Designing a nanobody against a bacterial YdhG-like domain-containing protein

The target is a bacterial YdhG-like domain-containing protein: MLRNANSKSNDVLPGGVDEYIEKCPKDVQVRLTDIRIAIQAAAPGSTETVSYFQMPGYFYEGYDYNGMFAWFSFKKPHVRLHVRPPVLEDNKEDLGGYASTKAIVSFPVDRAIPKILVKKLVKASIKAMKQKNESA

The starting nanobody, numbered sequentially along its chain, is: EVQLVESGGGLVQAGGSLRLFCAASGFTVSNTYIAWLRQAPGKRREWVALIDDDGDTKYADSVKDRFTISRDNAKNTVSLQMNSLKPEDTAIYFCARRDDLFQVLWGQGTQVTVSS

This is the structural model for those sequences.
Amino acid sequence: MLRNANSKSNDVLPGGVDEYIEKCPKDVQVRLTDIRIAIQAAAPGSTETVSYFQMPGYFYEGYDYNGMFAWFSFKKPHVRLHVRPPVLEDNKEDLGGYASTKAIVSFPVDRAIPKILVKKLVKASIKAMKQKNESA
Amino acid sequence: EVQLVESGGGLVQAGGSLRLFCAASGFTVSNTYIAWLRQAPGKRREWVALIDDDGDTKYADSVKDRFTISRDNAKNTVSLQMNSLKPEDTAIYFCARRDDLFQVLWGQGTQVTVSS
């Protein structure tokens, strides 16, 4: 079958990140904003959207949805950064006591966001995204 | 080998119910984010419901309390129970997977038509 209904024609959805943050409690808004700013600083020129999985996410123009490299979300009592495997595993010593999975690191809402760490992880995730897309 | 297949669509009167199924092959649904989306004629694809890798669920405001997403790991399926259906629910319904590699896989879609 030659049908690929989900290529680039209808899949890119704009915006929604402001609205996502505004629906969260005020203390959470502060933390999500810090993560957002850190991602944008690590990924100049990227586009942000809240799309099919209801998470603010980041990609560069010219990549499809599968080229996204970072997301953030709120899951009480944490704010979460999502990055591409194996970024978290490769940087495990930098994660300290933060809870993590293969793709998610969790930051307590009641503490400041480690912005330098976030930037490092996002830059590593961009590199991982580019390597996977070039290998495909 | 890796695919999602939707089923359970059809024609139903307003106020009725349908259950959609999303069957996965080539991967397991237990470690993935699964979403249902829908696309009405002339409209862009919109999100309906999500079940995450921990089993937490989220719903669009327009379907909250009427639709229920659930996962059956033993059958490797995700379902969408749709109650109190309205004509504005008429659409092609798609399931989509995002895994821990951030790849999105789409099903082919199933038509739901709600007549007044």

All structures and binding outcomes here are predictions from modeled interfaces, not measurements.

The first mutant changes binder Leu50 to Ser and Arg98 to Ser, with essentially no effect on predicted binding. Both original side chains lie against target Phe53. Ser98 in CDR3 still does, while Ser50 in CDR2 lets go. The binder shifts, and new framework contacts, including a salt bridge from its Arg44 to target Glu61, may offset the losses. The parent sequence stays.

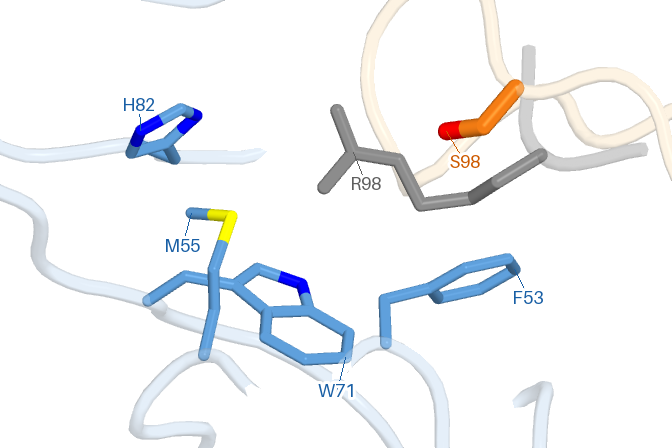
Arg98 to Ser near target Phe53, Met55, Trp71 and His82, with the old side chain gray, the new one orange and the target blue. These views use one predicted model apiece and draw its polar contacts as dashes; a bond that most other predictions lack is treated as absent in the text.

The variant with Asp53 to Leu, Asp100 to Asn, Leu101 to Ser and Phe102 to Met looks like a better binder in the model. In CDR3, Met102 keeps the ring's contacts with target Trp71, Pro85 and Ala103, and binder Arg98 gains target Met55. The other new residues make little or no contact. A flexible methionine may fit this patch more easily, but no substitution can be credited alone. This becomes the parent sequence.

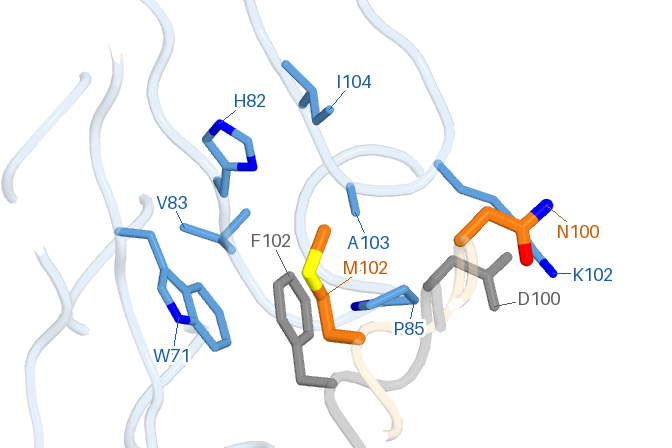
Phe102 to Met and Asp100 to Asn near target Trp71, His82, Pro85 and Ala103.

The thing to know about Asn100 to Asp with Gln103 to Asp is that the pair strengthens the predicted interaction. Both amides only graze the target. The restored Asp100 rests against target Lys102, and Asp103 forms salt bridges with target Arg84 and Lys132, so acids appear to suit this basic surface. Both are carried forward.

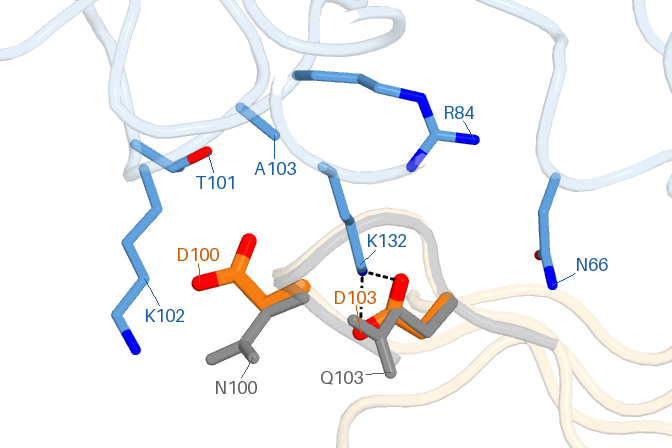
Asn100 to Asp and Gln103 to Asp near target Arg84, Lys102 and Lys132.

Once Tyr33 to Glu, Arg97 to Leu, Asp100 to Pro and Ser101 to Leu are made, the binder is expected to grip far more loosely. No reliable pose emerges. Tyr33 in CDR1 normally covers target Phe53 and Met55, where a charge is probably unwelcome, and proline may distort CDR3. The parent sequence stands.

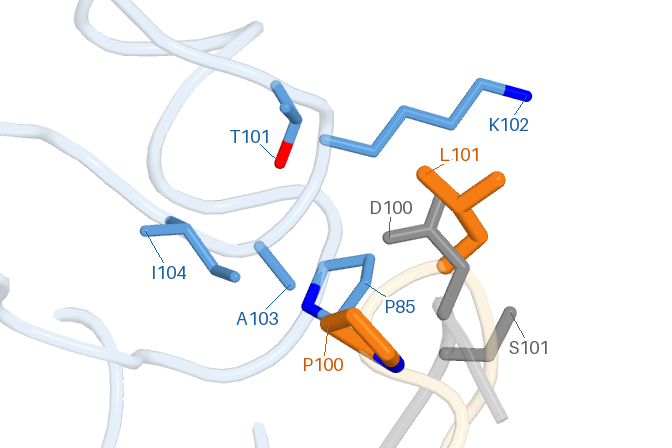
Asp100 to Pro and Ser101 to Leu near target Pro85, Lys102 and Ala103.

Combining Tyr33 to Arg, Leu50 to Val, Arg97 to Asn and Arg98 to Tyr makes for a far worse predicted binder, which is dropped. All four original residues touch target Phe53 to some degree, and Arg98 also hydrogen-bonds to target His82. The mutant cannot be placed with confidence, perhaps because so much around Phe53 changes at once.

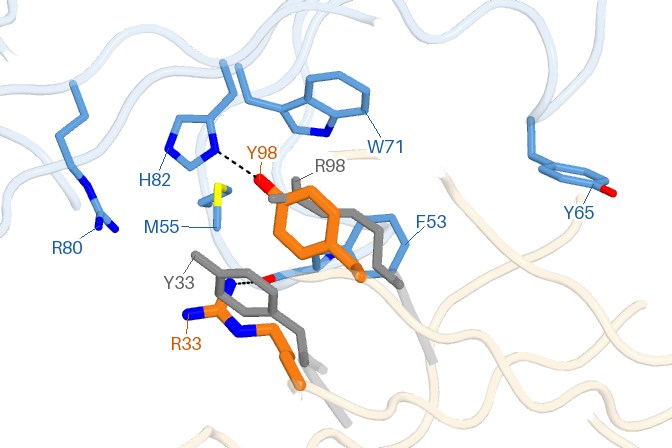
Arg98 to Tyr and Tyr33 to Arg near target Phe53, Met55 and His82.

With Leu50 to Thr and Ser101 to Val in place, the binder is predicted to bind worse. Val101 finds target Phe53, Met55, Trp71 and His82, but in a shifted pose. Thr50 gives up leucine's contacts with target Phe53 and Gln54, and binder Tyr33 and Ala35 also leave Phe53. The new packing apparently fails to repay the old, and neither substitution is kept.

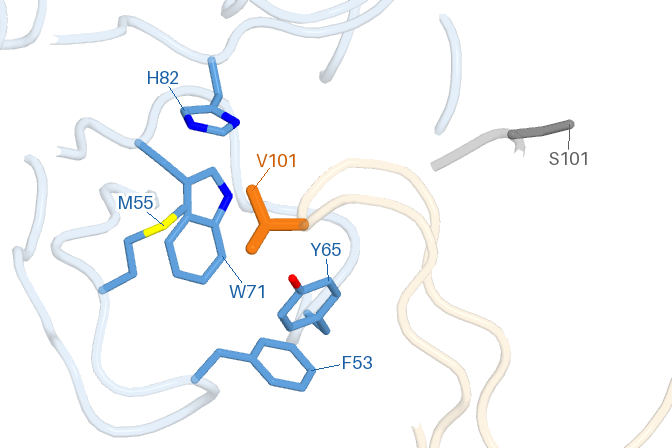
Ser101 to Val near target Phe53, Met55, Trp71 and His82, with the old binder laid onto the new pose.

Tyr33 to Thr, Leu50 to Phe, Asp52 to Asn and Asp100 to Lys are together computed to be strongly unfavorable. The pose moves, Thr33 misses target Met55, and CDR2 loses its salt bridges to target Lys75. Binder Lys100 also comes away from target Lys102, plausibly through charge repulsion. The parent sequence remains.

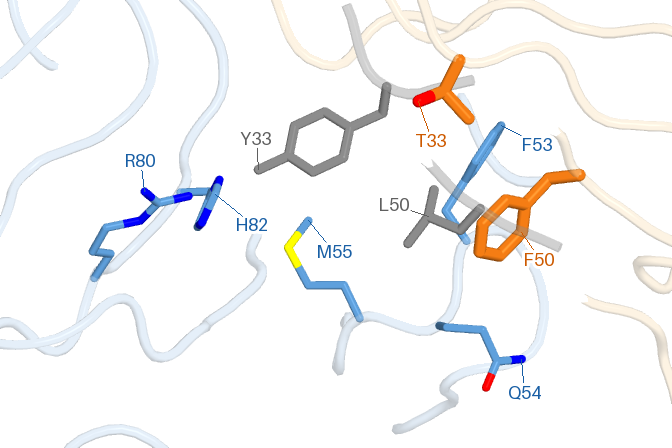
Tyr33 to Thr and Leu50 to Phe near target Phe53, Gln54 and Met55.

The variant with Asp54 to Glu and Arg98 to Leu looks neither better nor worse in the model. The longer Glu54 bridges to target Arg80 as well as Lys75. Leu98 sits against target Phe53 and Tyr65 but loses Met55 and the hydrogen bond to His82. Gains and losses may cancel, and the parent sequence is retained.

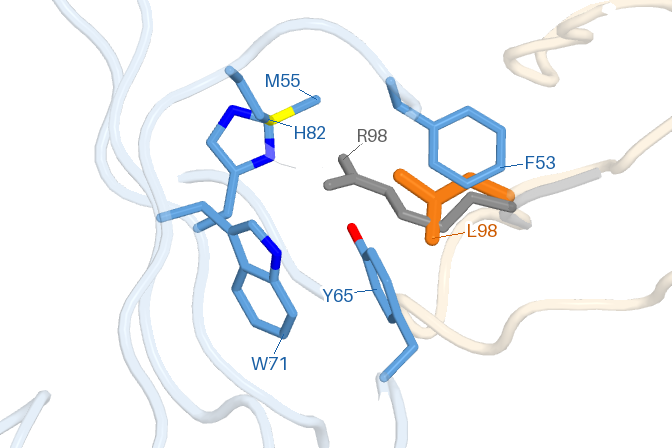
Arg98 to Leu near target Phe53, Met55, Tyr65 and His82.

Ser101 to Thr with Met102 to Ile greatly weakens the predicted interaction, leaving no dependable pose. In the parent sequence, which stays, Met102 reaches target Trp71, His82, Arg84 and Ala103. Adjacent beta-branched residues may constrain the loop, and isoleucine may lack the necessary reach.

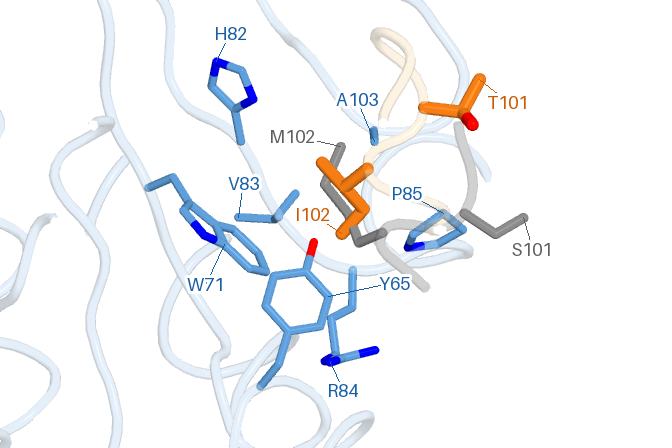
Met102 to Ile and Ser101 to Thr near target Trp71, His82, Arg84 and Ala103.

After Asp54 to Tyr and Ser101 to Val, the expected grip is far looser, and the model settles on no clear complex. Tyrosine cannot replace the salt bridge from Asp54 to target Lys75. Ser101 only brushes the target, but valine there accompanied a displaced pose earlier, so either substitution could contribute. Neither is carried forward.

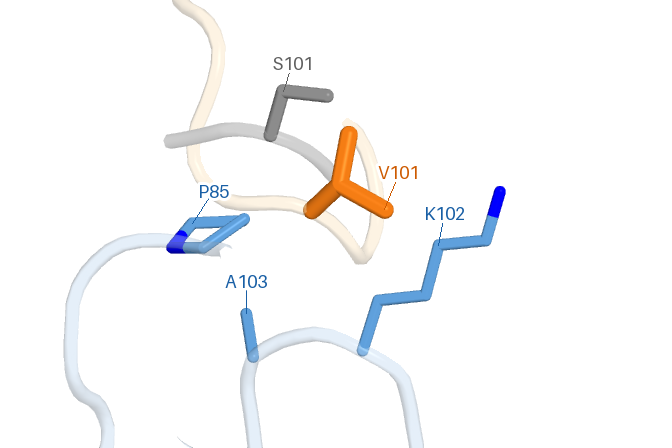
Ser101 to Val near target Pro85, Lys102 and Ala103.

Leu53 to Val, Asp56 to Glu, Arg97 to Ser and Asp103 to Glu make for a worse predicted binder, also set aside. Glu103 preserves the salt bridges to target Arg84 and Lys132, and binder positions 53 and 97 have little contact either way. The clearest loss is the bridge from position 56 to target Lys75, suggesting that length matters there as well as charge.

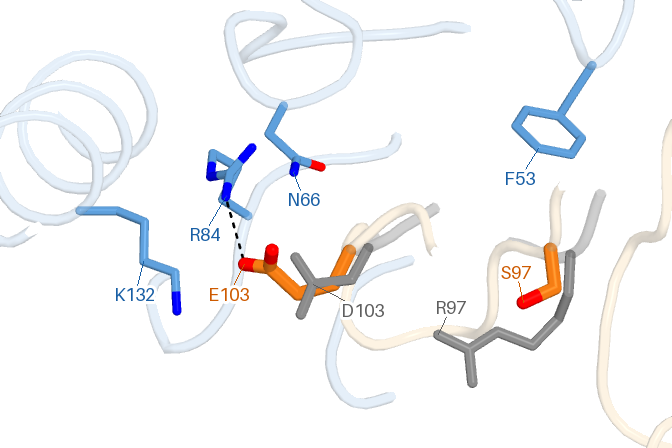
Asp103 to Glu and Arg97 to Ser near target Phe53, Arg84 and Lys132.

With Leu53 to Ala and Arg98 to Gly in place, modeled binding is far worse. Glycine has no side chain to cover target Phe53 and Met55 or hydrogen-bond to His82, and the pose shifts. Binder Leu53 makes only a glancing contact, so glycine is the likelier cause, perhaps also by loosening CDR3. The parent sequence is unchanged.

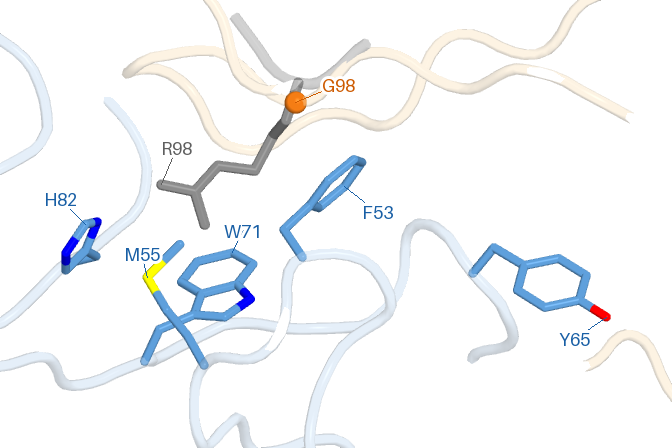
Arg98 to Gly near target Phe53, Met55 and His82.

Tyr33 to Phe, Asp54 to Ser, Asp100 to Pro and Asp103 to Leu are together predicted to be highly unfavorable, and no trustworthy pose results. Position 33 keeps its ring, so the likelier trouble is the removal of acids facing target Lys75, Arg84, Lys102 and Lys132, perhaps compounded by the proline. None is kept.

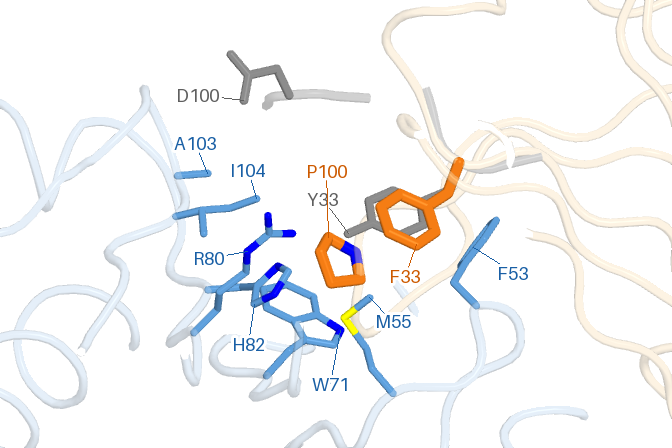
Tyr33 to Phe and Asp100 to Pro near target Phe53, Met55, His82 and Ala103, with the mutant laid onto the parent's pose.

The variant with Val29 to Leu and Ala35 to Glu, both in CDR1, looks like a better binder in the model. Position 29 stays off the interface. Glu35 keeps alanine's contact with target Phe53 and adds a hydrogen bond to its backbone, while binder Tyr33 gains target His82. That bond may anchor the target loop, outweighing lost framework packing on target Tyr52. Both substitutions join the parent sequence.

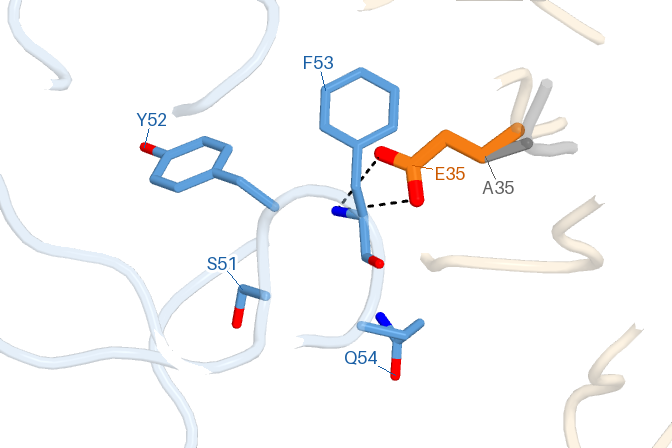
Ala35 to Glu near target Ser51, Tyr52, Phe53 and Gln54.

The thing to know about Ile34 to Val with Val104 to Leu is that the pair strengthens the computed interaction. Val34 only skims target Phe53, whereas Leu104 extends beyond valine's contact with that ring to target Tyr52 and Tyr65. Binder Arg98 gains target Met55 and Tyr65, and Asp100 bridges to target Lys102, although Asp52 and Asp54 lose their bridges to target Lys75. Fuller packing among the aromatic rings probably helps, and both substitutions are carried forward.

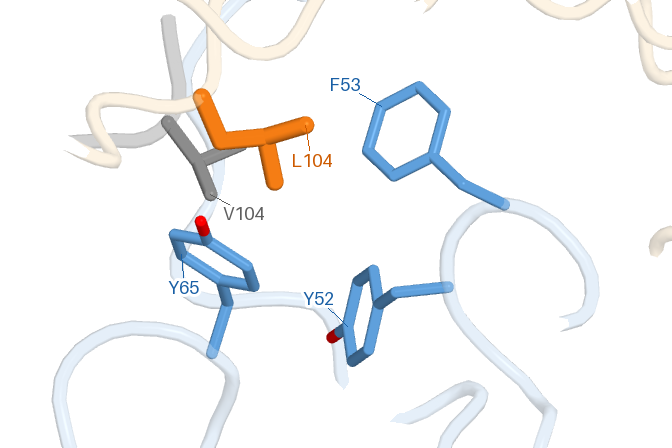
Val104 to Leu near target Tyr52, Phe53 and Tyr65.

Once Tyr33 to Asn and Ser101 to Gly are made, the binder is expected to hold on far more loosely, and its placement becomes uncertain. Asparagine is probably too small and polar to replace a ring spanning target Phe53, Met55 and His82, and glycine may make CDR3 too mobile. The parent sequence stands.

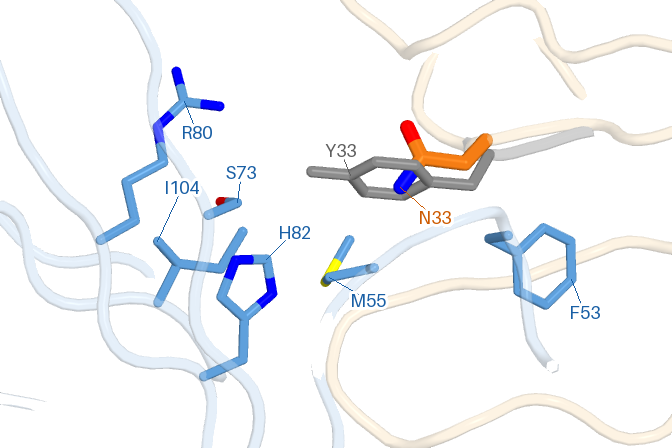
Tyr33 to Asn near target Phe53, Met55 and His82, with the mutant laid onto the parent's pose.

Leu104 to Phe and Leu105 to Ile make for a worse predicted binder. Position 105 has no lasting contact either way. Phe104 keeps target Tyr52 and Phe53 but trades Tyr65 for Met68 and Trp71. Despite some gains elsewhere, binder Arg98 loses target Met55 and Tyr65, and Asp100 loses its salt bridge, so the larger ring may unsettle its neighbors. Neither substitution is kept.

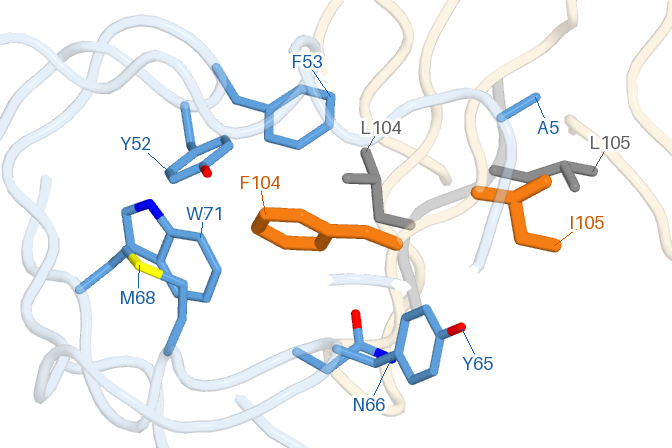
Leu104 to Phe and Leu105 to Ile near target Tyr52, Phe53, Tyr65, Met68 and Trp71.

With Glu35 to Met and Arg98 to Tyr in place, predicted binding is far worse. Both new residues still touch target Phe53, but the hydrogen bonds to its backbone and to target His82 disappear, as does the contact from position 98 to target Tyr65. Recovered CDR2 salt bridges to target Lys75 apparently cannot compensate, and the parent sequence is retained.

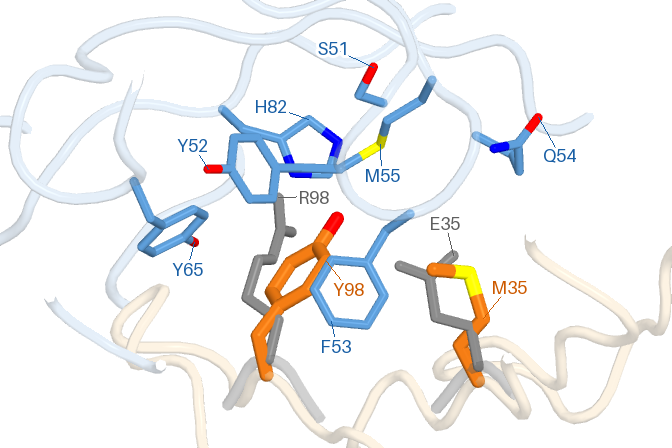
Arg98 to Tyr and Glu35 to Met near target Phe53, Met55, Tyr65 and His82.

The best design overall carries Val29 to Leu, Ile34 to Val, Ala35 to Glu, Asp53 to Leu, Leu101 to Ser, Phe102 to Met, Gln103 to Asp and Val104 to Leu. It is predicted to bind far better than the starting nanobody, with a confidently modeled interface. Its sequence is: EVQLVESGGGLVQAGGSLRLFCAASGFTLSNTYVEWLRQAPGKRREWVALIDLDGDTKYADSVKDRFTISRDNAKNTVSLQMNSLKPEDTAIYFCARRDDSMDLLWGQGTQVTVSS

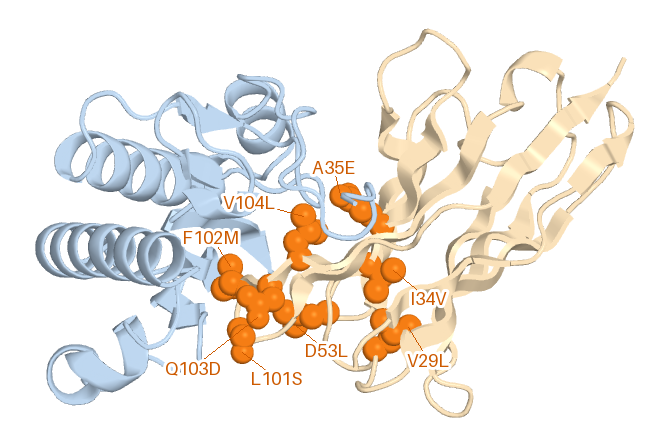
The final complex, with the target pale blue, the binder pale orange and the side chains that differ from the start as orange spheres.

The predictions favor a binder that surrounds target Phe53 and meets the nearby basic residues with acids, though every mutant combines substitutions, so individual preferences are inferred. Around that ring, they favor tyrosine at binder position 33, a glutamate at 35 that reaches the target backbone, leucine at 50 and 104, and an arginine at 98 that both packs and hydrogen-bonds. Serine and leucine at 98 are tolerated in the combinations tried. Methionine at 102, following serine at 101, suits the patch around target Trp71. Aspartates at binder positions 54, 56, 100 and 103 pair with target Arg80, Lys75, Lys102 and Lys132, respectively.

The predictions disfavor small or charged residues at binder position 33, glycine or tyrosine at 98, proline or lysine at 100, beta-branched residues at 101 and 102, phenylalanine at 104, and stripping away the acids that face the target's lysines and arginines.